# Residue replacements in a minibinder against phenol hydroxylase P2 protein

Target, bacterial phenol hydroxylase P2 protein: MADVSKVFLALQAVEESKAVVAAIEKDNPATVIEYDAAMVKITTPGRLTIHAQTVSDLIGREWDTQELQIILITLSGNVDEDYDHFTLFWD

Starting minibinder, 89 residues: KKKHHIVIFGPKALENETEEYSADELREALSNLEGYEEIEEYLYDLFIKAGYSEEIAEAAAEAVLEEFEEAAEDEDIDEVIIEFRPLFR

A model of the two together, with the target as the first chain:
């Protein structure tokens, strides 16, 4: 399998992150999730998109990508972000 | 040539903590245990300065170090940039 550049996202391992992690897995099937202490490490080949609608559906309320500010620790990649999506990618 | 971007989020502003590394510098530093440990300790301190717990800082430093190792192996990357971004923009 050809090795593509991976994007990386680290979230705090808190209750608020659970639905976001689930949404990422649902919408990005090649994603690898690793739990470490108080951190969740998320690695996706190519690009990773968080769709706000998927998170909203999982938690039963409106969620937008500004709420990521509460749980983000670090990431690698270029960011394309709007209220309805948050995308990490390489050019 | 490409730049590999890493963003660290934190409640404290670290305006003078934008760091640029050439890929060659990373390859040399990561070629031996002493350089590897120095980079890991530096990254740990960055996360501590950003306001994270020791537990998070340890895990996050290891994760970013893995990113440095991957960037060092990619011939298309010539620089790695660490940017600090405040949480409530």
């Amino acid at each position: 399998m050809a090795d593509v550049s991976k994007v990386f996202l680290a979230l705090q391992a808190v209750e608020e992150s659970k639905a976001v992690v689930a949404a990422i897995e649902k919408d990005n099937p090649a994603t690898v999730i690793e739990y470490d202490a108080a951190m969740v490490k998320i690695t996706t080949p190519g690009r990773l998109t968080i769709h706000a609608q998927t998170v909203s559906d999982l938690i039963g309320r409106e969620w937008d990508t500004q709420e990521l500010q509460i749980i983000l620790i670090t990431l690698s990649g270029n960011v394309d972000e709007d209220y309805d999506h948050f995308t990490l990618f390489w050019d | 040539k490409k730049k590999h971007h890493i963003v660290i989020f934190g409640p404290k502003a670290l305006e003078n903590e934008t760091e640029e590394y050439s890929a060659d510098e990373l390859r040399e530093a990561l070629s031996n245990l002493e350089g590897y440990e120095e980079i890991e300790e530096y990254l740990y301190d960055l996360f501590i300065k950003a306001g994270y717990s020791e537990e998070i800082a340890e895990a996050a430093a290891e994760a970013v170090l893995e990113e440095f190792e991957e960037a060092a192996e990619d011939e298309d990357i010539d620089e790695v940039i660490i940017e600090f971004r405040p949480l409530f923009r």

The site centres on target residues L72 to G77, whose backbone pairs with the binder's first strand. Binder helix 2 and the following loop rest against target I73, while helix 3 crosses a neighbouring surface that includes target F8, D36, A38 and M39.

All structures and outcomes here are computed predictions, not measurements, and real binding may differ. Replacements always refer to the binder, and each variant is compared with its parent, the best design up to that point.

## V7→I and L87→V

This variant is predicted to bind more strongly than the starting design. In strand 1, I7 keeps the backbone hydrogen bonds to target T74 and L75, and its extra carbon may fit more snugly against L75. Loop residue V87 still meets target Q69, and binder R85 gains a salt bridge to target E81. Their separate contributions are unknown, and both replacements are carried forward.

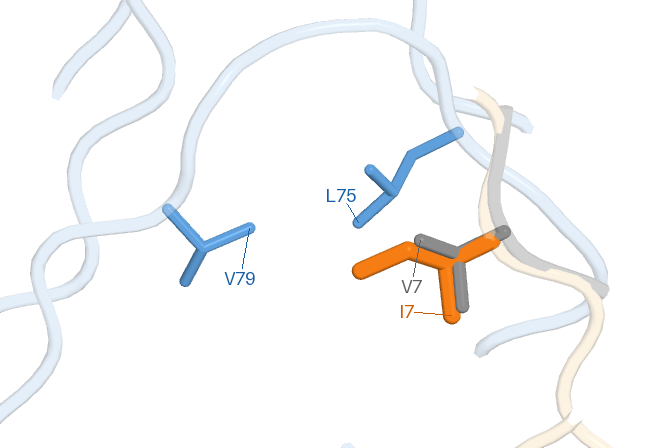
V7→I beside target L75 and V79, with the old side chain in gray, the new one in orange and target residues in blue. Here and below, any dashes link polar atoms that lie close in one sampled model; only those that persist from model to model count as bonds in the text.

## H5→E and V64→K

The modelled complex is likely much looser than the parent's. In helix 3, K64 gains hydrogen bonds to target S76 and the L75 backbone, but strand residue 5 loses its backbone pairing with target G77. The salt bridge to target E81 also disappears. The new bonds apparently cannot offset these losses, and the parent stays.

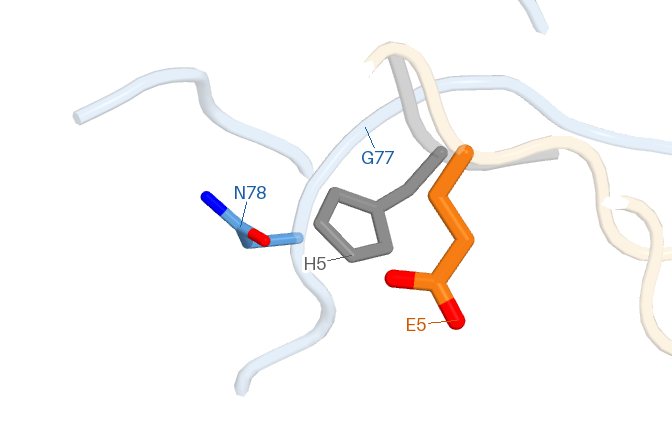
H5→E beside target G77 and N78.

## I8→V and F47→W

Predicted affinity goes down. Strand residue 8 only grazes the target in either form. In helix 2, W47 still lies against target I73 and T74 and adds a hydrogen bond to the I73 backbone. The contacts do not explain the decline, and neither replacement is kept.

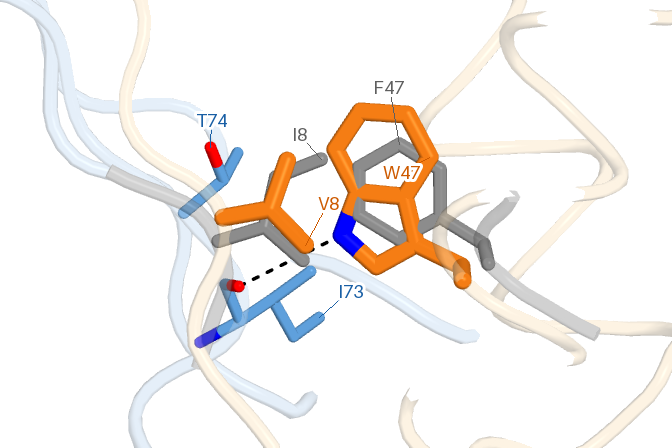
F47→W and I8→V with target I73 and T74.

## I7→A, E67→D and R89→E

Computed target engagement is comparable to that of the parent, which is retained. A7 preserves the strand pairing and the contact with target L75, while D67 in helix 3 still hydrogen-bonds to target S76. At the C-terminus, E89 gives up the arginine's bonds to the backbone of target Q69, I70 and L72, suggesting that these add little.

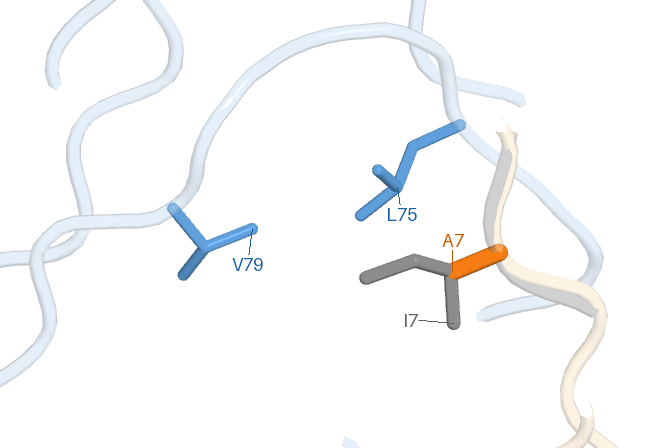
I7→A near target L75 and V79.

## F47→Y, I56→M and R89→Q

The predicted verdict is strongly destabilizing for binding. Y47 hydrogen-bonds to target T74, M56 in helix 3 reaches target Q12, and Q89 disengages. The binder also shifts, separating its F9 from target I73 and its A59 from target M39. Reshaping two side chains beside target I73 may disturb the fit, and the variant is dropped.

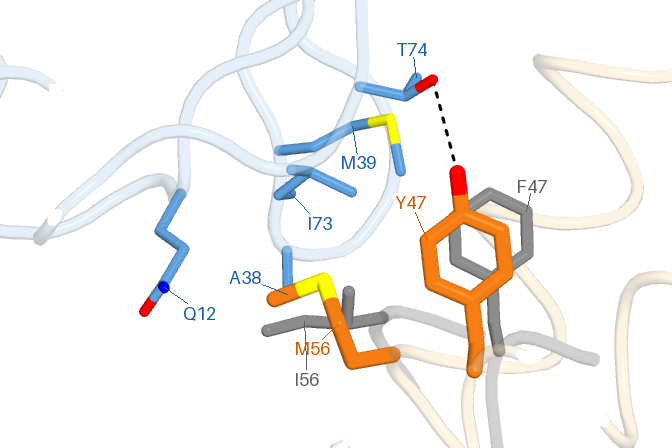
I56→M and F47→Y among target Q12, A38, M39, I73 and T74.

## H5→K, A13→L and A59→L

In the prediction, this variant seems to bind more strongly than the parent. K5 maintains the backbone bond to target G77, and loop residue 13 has no lasting target contact before or after. In helix 3, L59 meets target D36 and M39 as alanine does. Leucine may bury more of that methionine, but the contacts single out no cause. All three replacements enter the parent.

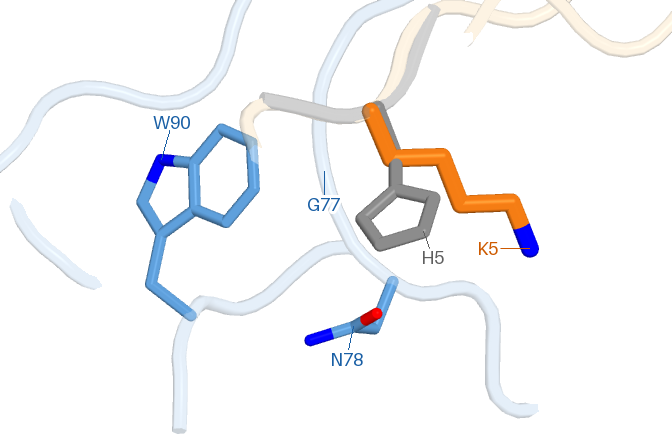
H5→K with target G77, N78 and W90.

## F9→L and Y52→A

The complex bearing these replacements is expected to be much looser, so the parent stands. In strand 1, F9 spans target L72 to L75 and pairs with the I73 backbone, whereas L9 touches only L72. Loop residue A52 loses the tyrosine's hydrogen bond to the target L72 backbone and its contact with I73. Removing both rings probably uncovers the centre of the site.

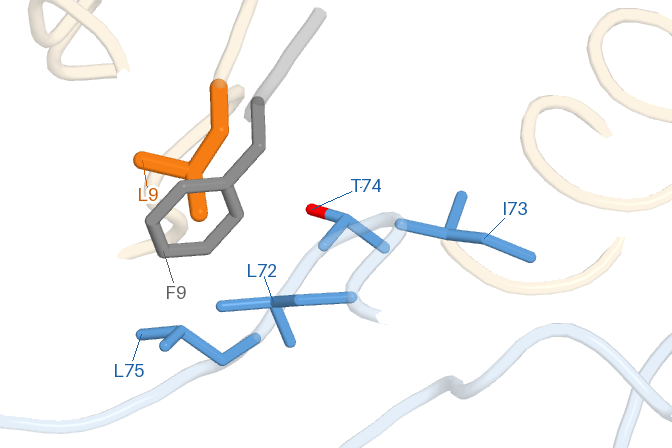
F9→L against target L72, I73, T74 and L75.

## F9→M, I56→E and V87→F

Computed affinity falls sharply. M9 retains only target L72 and loses the backbone pairing. E56 hydrogen-bonds to target Q12 but leaves I73, putting a charge where a hydrophobic contact had been. F87 spreads over target L68, Q69 and L72, yet this peripheral gain seems unable to repay the central losses. The variant is set aside.

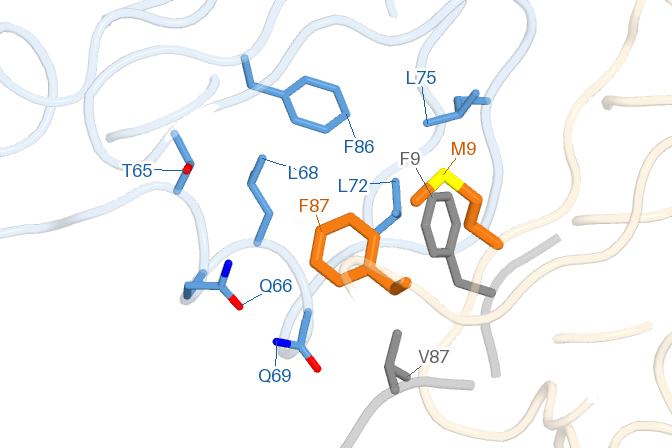
F9→M and V87→F with target residues including L68, Q69, L72 and L75.

## H4→Y and E67→Q

Modelled target engagement improves on the parent. In strand 1, Y4 keeps the contact with target W90 and extends to S76, plausibly because its ring is larger. Q67 sheds a negative charge while still touching target F8 and hydrogen-bonding to S76. Either change could be responsible, and both pass into the new parent.

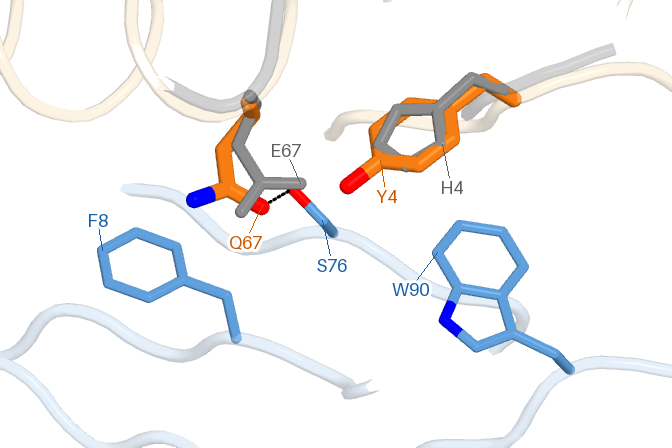
E67→Q and H4→Y around target F8, S76 and W90.

## E66→A and R85→L

This pair is predicted to destabilize binding and is not adopted. E66 in helix 3 only brushes target K41, so alanine removes little direct contact. In strand 3, L85 cannot form the arginine's salt bridge with target E81, which is the likelier cost. Binder F88 also loses a backbone hydrogen bond to target Q69.

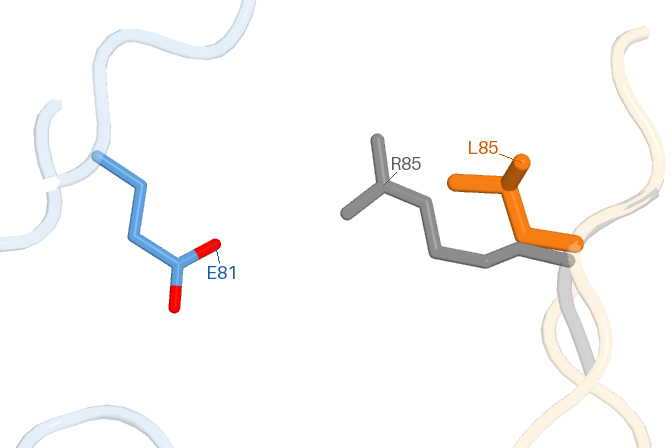
R85→L opposite target E81.

## F47→L, E66→S and R89→K

The variant appears, as modelled, to bind less strongly than the parent. L47 no longer reaches target I73 and T74, suggesting that leucine is too small to stand in for the ring. S66 makes no stable contact, and K89 keeps the positive charge but not the arginine's bonds to the target backbone. The parent is unchanged.

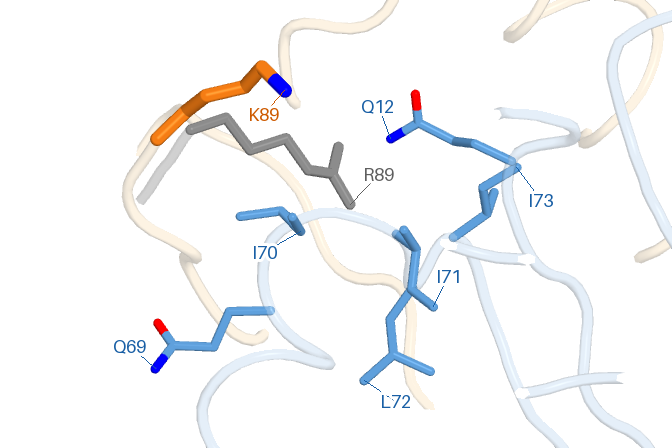
R89→K with target Q12 and Q69 to I73.

## F9→T and R89→L

The predicted complex is likely looser than the parent's. T9 hydrogen-bonds to the backbone of target L72 and I73 but gives up packing against I73, T74 and L75. L89 touches target I70 without the arginine's hydrogen bonds. Polar bonds at position 9 seem a poor exchange for broad aromatic coverage, and the pair is discarded.

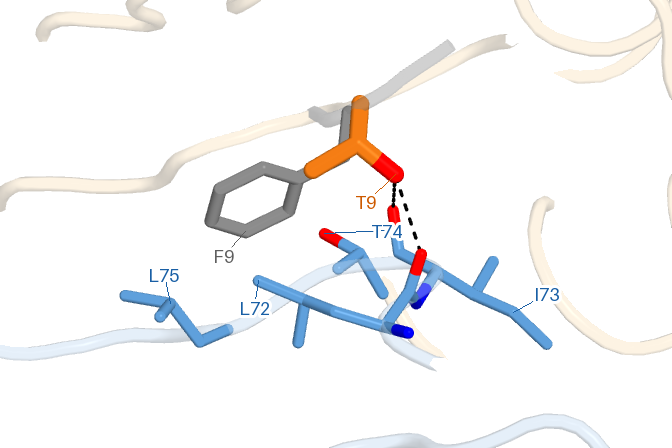
F9→T beside target L72 to L75.

## I8→Y and I56→N

Expected affinity drops steeply. Y8 remains marginal to the interface, while polar N56 loses the isoleucine's packing against target A38 and I73. The binder repositions, with Y4 leaving target S76 and W90 and K5 unpairing from target G77. A lost hydrophobic anchor, added bulk in the strand, or both could cause this. Neither replacement is kept.

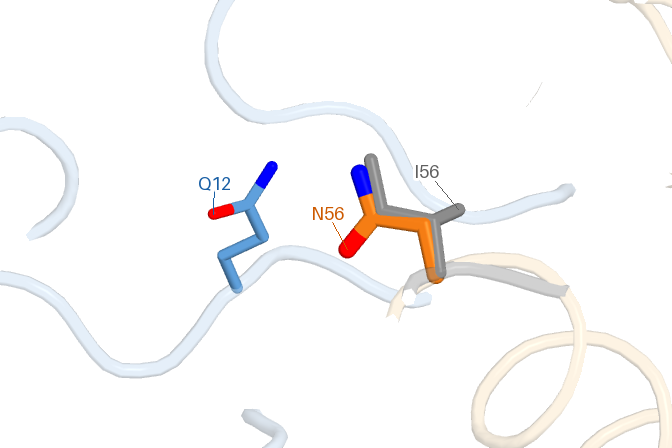
I56→N near target Q12, with the old binder superimposed on the new pose.

## K5→S, I6→F and I7→G

Predicted target engagement is greatly reduced, and the parent remains. S5 loses the lysine's hydrogen bond to target N78, although both S5 and F6 engage target S76. G7 keeps its backbone bonds but has no side chain to lay against target L75, and glycine may also make the strand more flexible. Binder Q67 loses its hold on target S76.

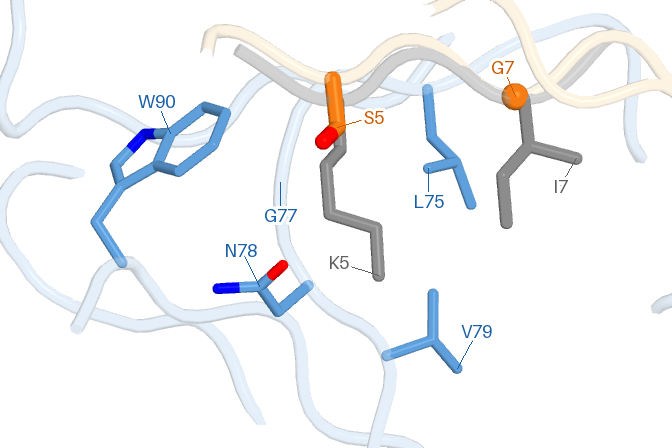
K5→S and I7→G with target L75, G77, N78, V79 and W90.

## K5→T and I8→Y

The computed effect on binding is strongly destabilizing. T5 loses the bonds to target G77 and N78, and Y8 again adds almost no contact. The binder shifts, pulling F9 away from target I73 and L75. Both variants containing Y8 move, which casts suspicion on that bulky residue without isolating it. The parent is retained.

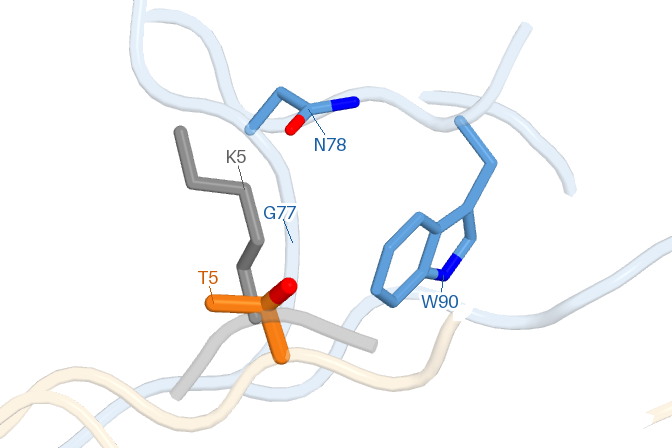
K5→T near target G77, N78 and W90.

## F9→M and R89→Q

This variant is expected to bind less strongly than the parent and is dropped. Here M9 keeps the backbone bond to target I73 and touches Q69, L72 and I73, but misses T74 and L75. Q89 has no persistent contact. A flexible chain at position 9 apparently covers the target strand less well than a flat ring.

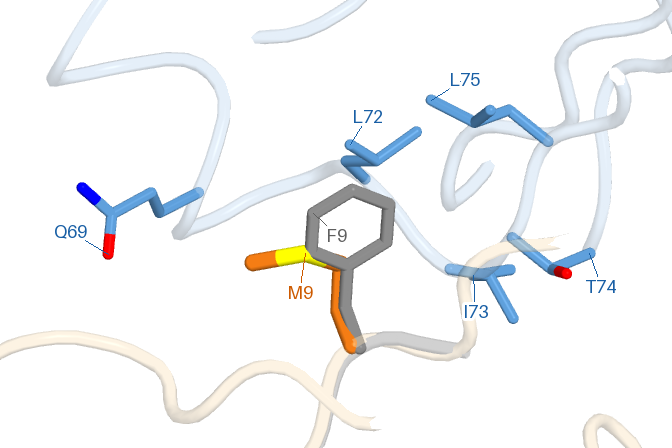
F9→M with target Q69 and L72 to L75.

## Y4→L, K5→M and E55→P

The modelled complex is probably looser than the parent's. L4 keeps target W90 but loses S76, and M5 pairs with target G77 without bonding to N78. P55 gives up contact with target A38 and might alter the start of helix 3. Several modest losses may add up, and none of the replacements is retained.

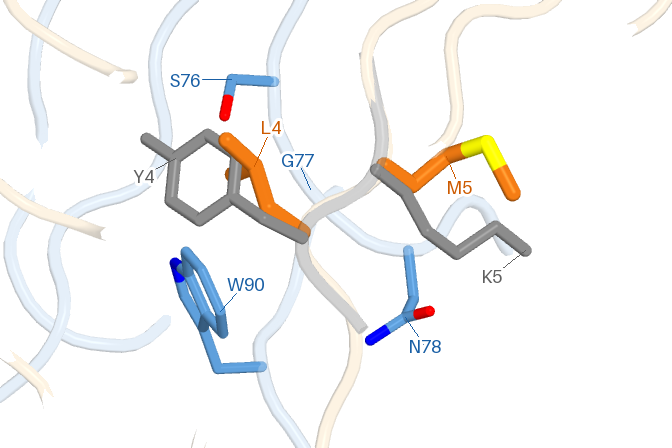
K5→M and Y4→L beside target S76, G77, N78 and W90.

## I8→T, F47→Q and A60→F

Predicted affinity is far lower, so the parent stays. T8 gains a hydrogen bond to the target I73 backbone, and F60 in helix 3 settles against the same residue. However, Q47 abandons target I73 and T74, while binder F9 and Y52 each lose packing there. The new contacts do not seem to substitute for the original aromatic arrangement.

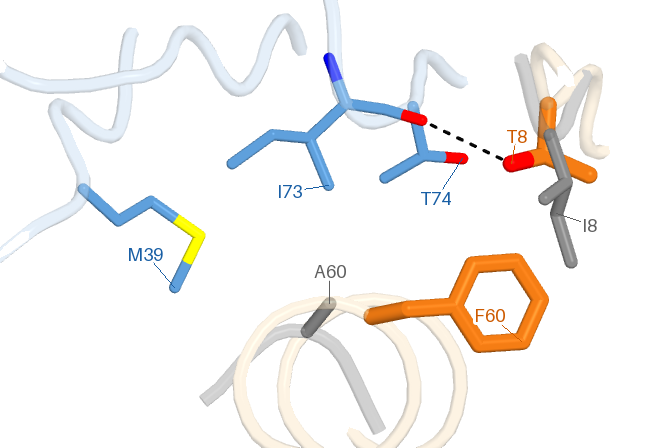
A60→F and I8→T with target M39, I73 and T74.

## Q67→G and R89→L

Computed target engagement is about the same, and the parent is kept. G67 loses the contacts with target F8 and S76, and L89 merely skims target I70, so neither original side chain appears essential. Tolerance of R89→L here also points to F9→T as the likelier liability in their shared variant.

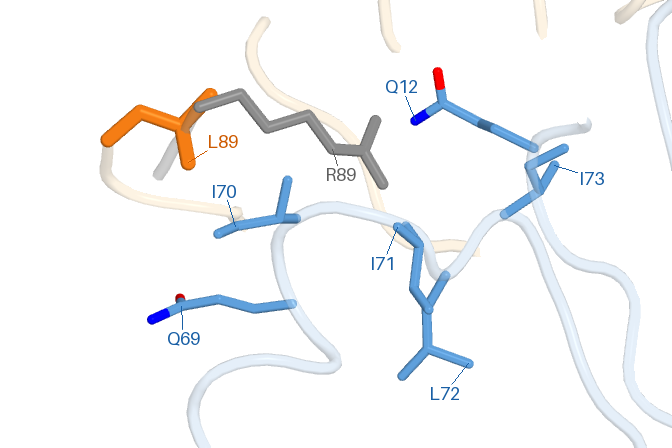
R89→L with target Q12 and Q69 to I73.

## The resulting design

The best design overall carries H4→Y, H5→K, V7→I, A13→L, A59→L, E67→Q and L87→V. It is predicted to bind far better than the starting minibinder, and its interface is modelled with confidence.

Final sequence: KKKYKIIIFGPKLLENETEEYSADELREALSNLEGYEEIEEYLYDLFIKAGYSEEIAELAAEAVLEQFEEAAEDEDIDEVIIEFRPVFR

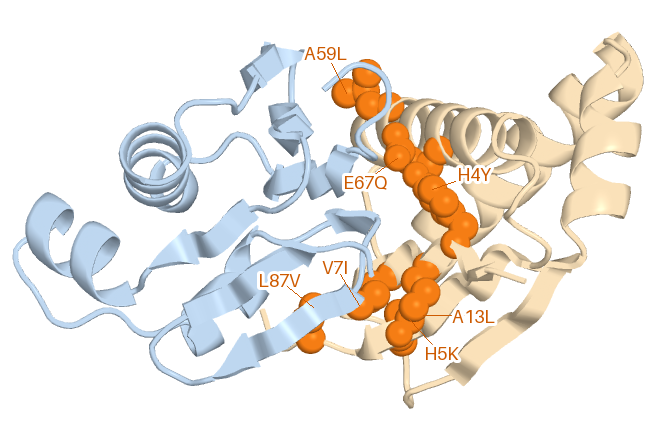
The whole final complex, with the target in pale blue, the binder in pale orange and side chains that differ from the start as orange spheres.

## What this target wants from a binder

The predictions favor a binder strand paired with target I73 to G77 through positions 5, 7 and 9, with hydrophobic cover around target I73 from binder F9, F47, Y52 and I56. Every variant altering one of these four has weaker predicted binding, although each also carries other changes.

Along the binder strand, the favored combination is tyrosine at 4 against target W90, lysine at 5 near target N78, and an aliphatic residue at 7 against target L75, where alanine appears tolerated. Leucine at 59 over target M39 and arginine at 85 opposite target E81 accompany the best predictions. Binder positions 67 and 89 look permissive despite their hydrogen bonds.

The predictions argue against replacing either central phenylalanine, even with another aromatic at 47, and against polar residues at 56, glycine at 7, tyrosine at 8 or changes that unpair position 5. They favor preserving the paired strand and its hydrophobic cover over adding hydrogen bonds at their expense.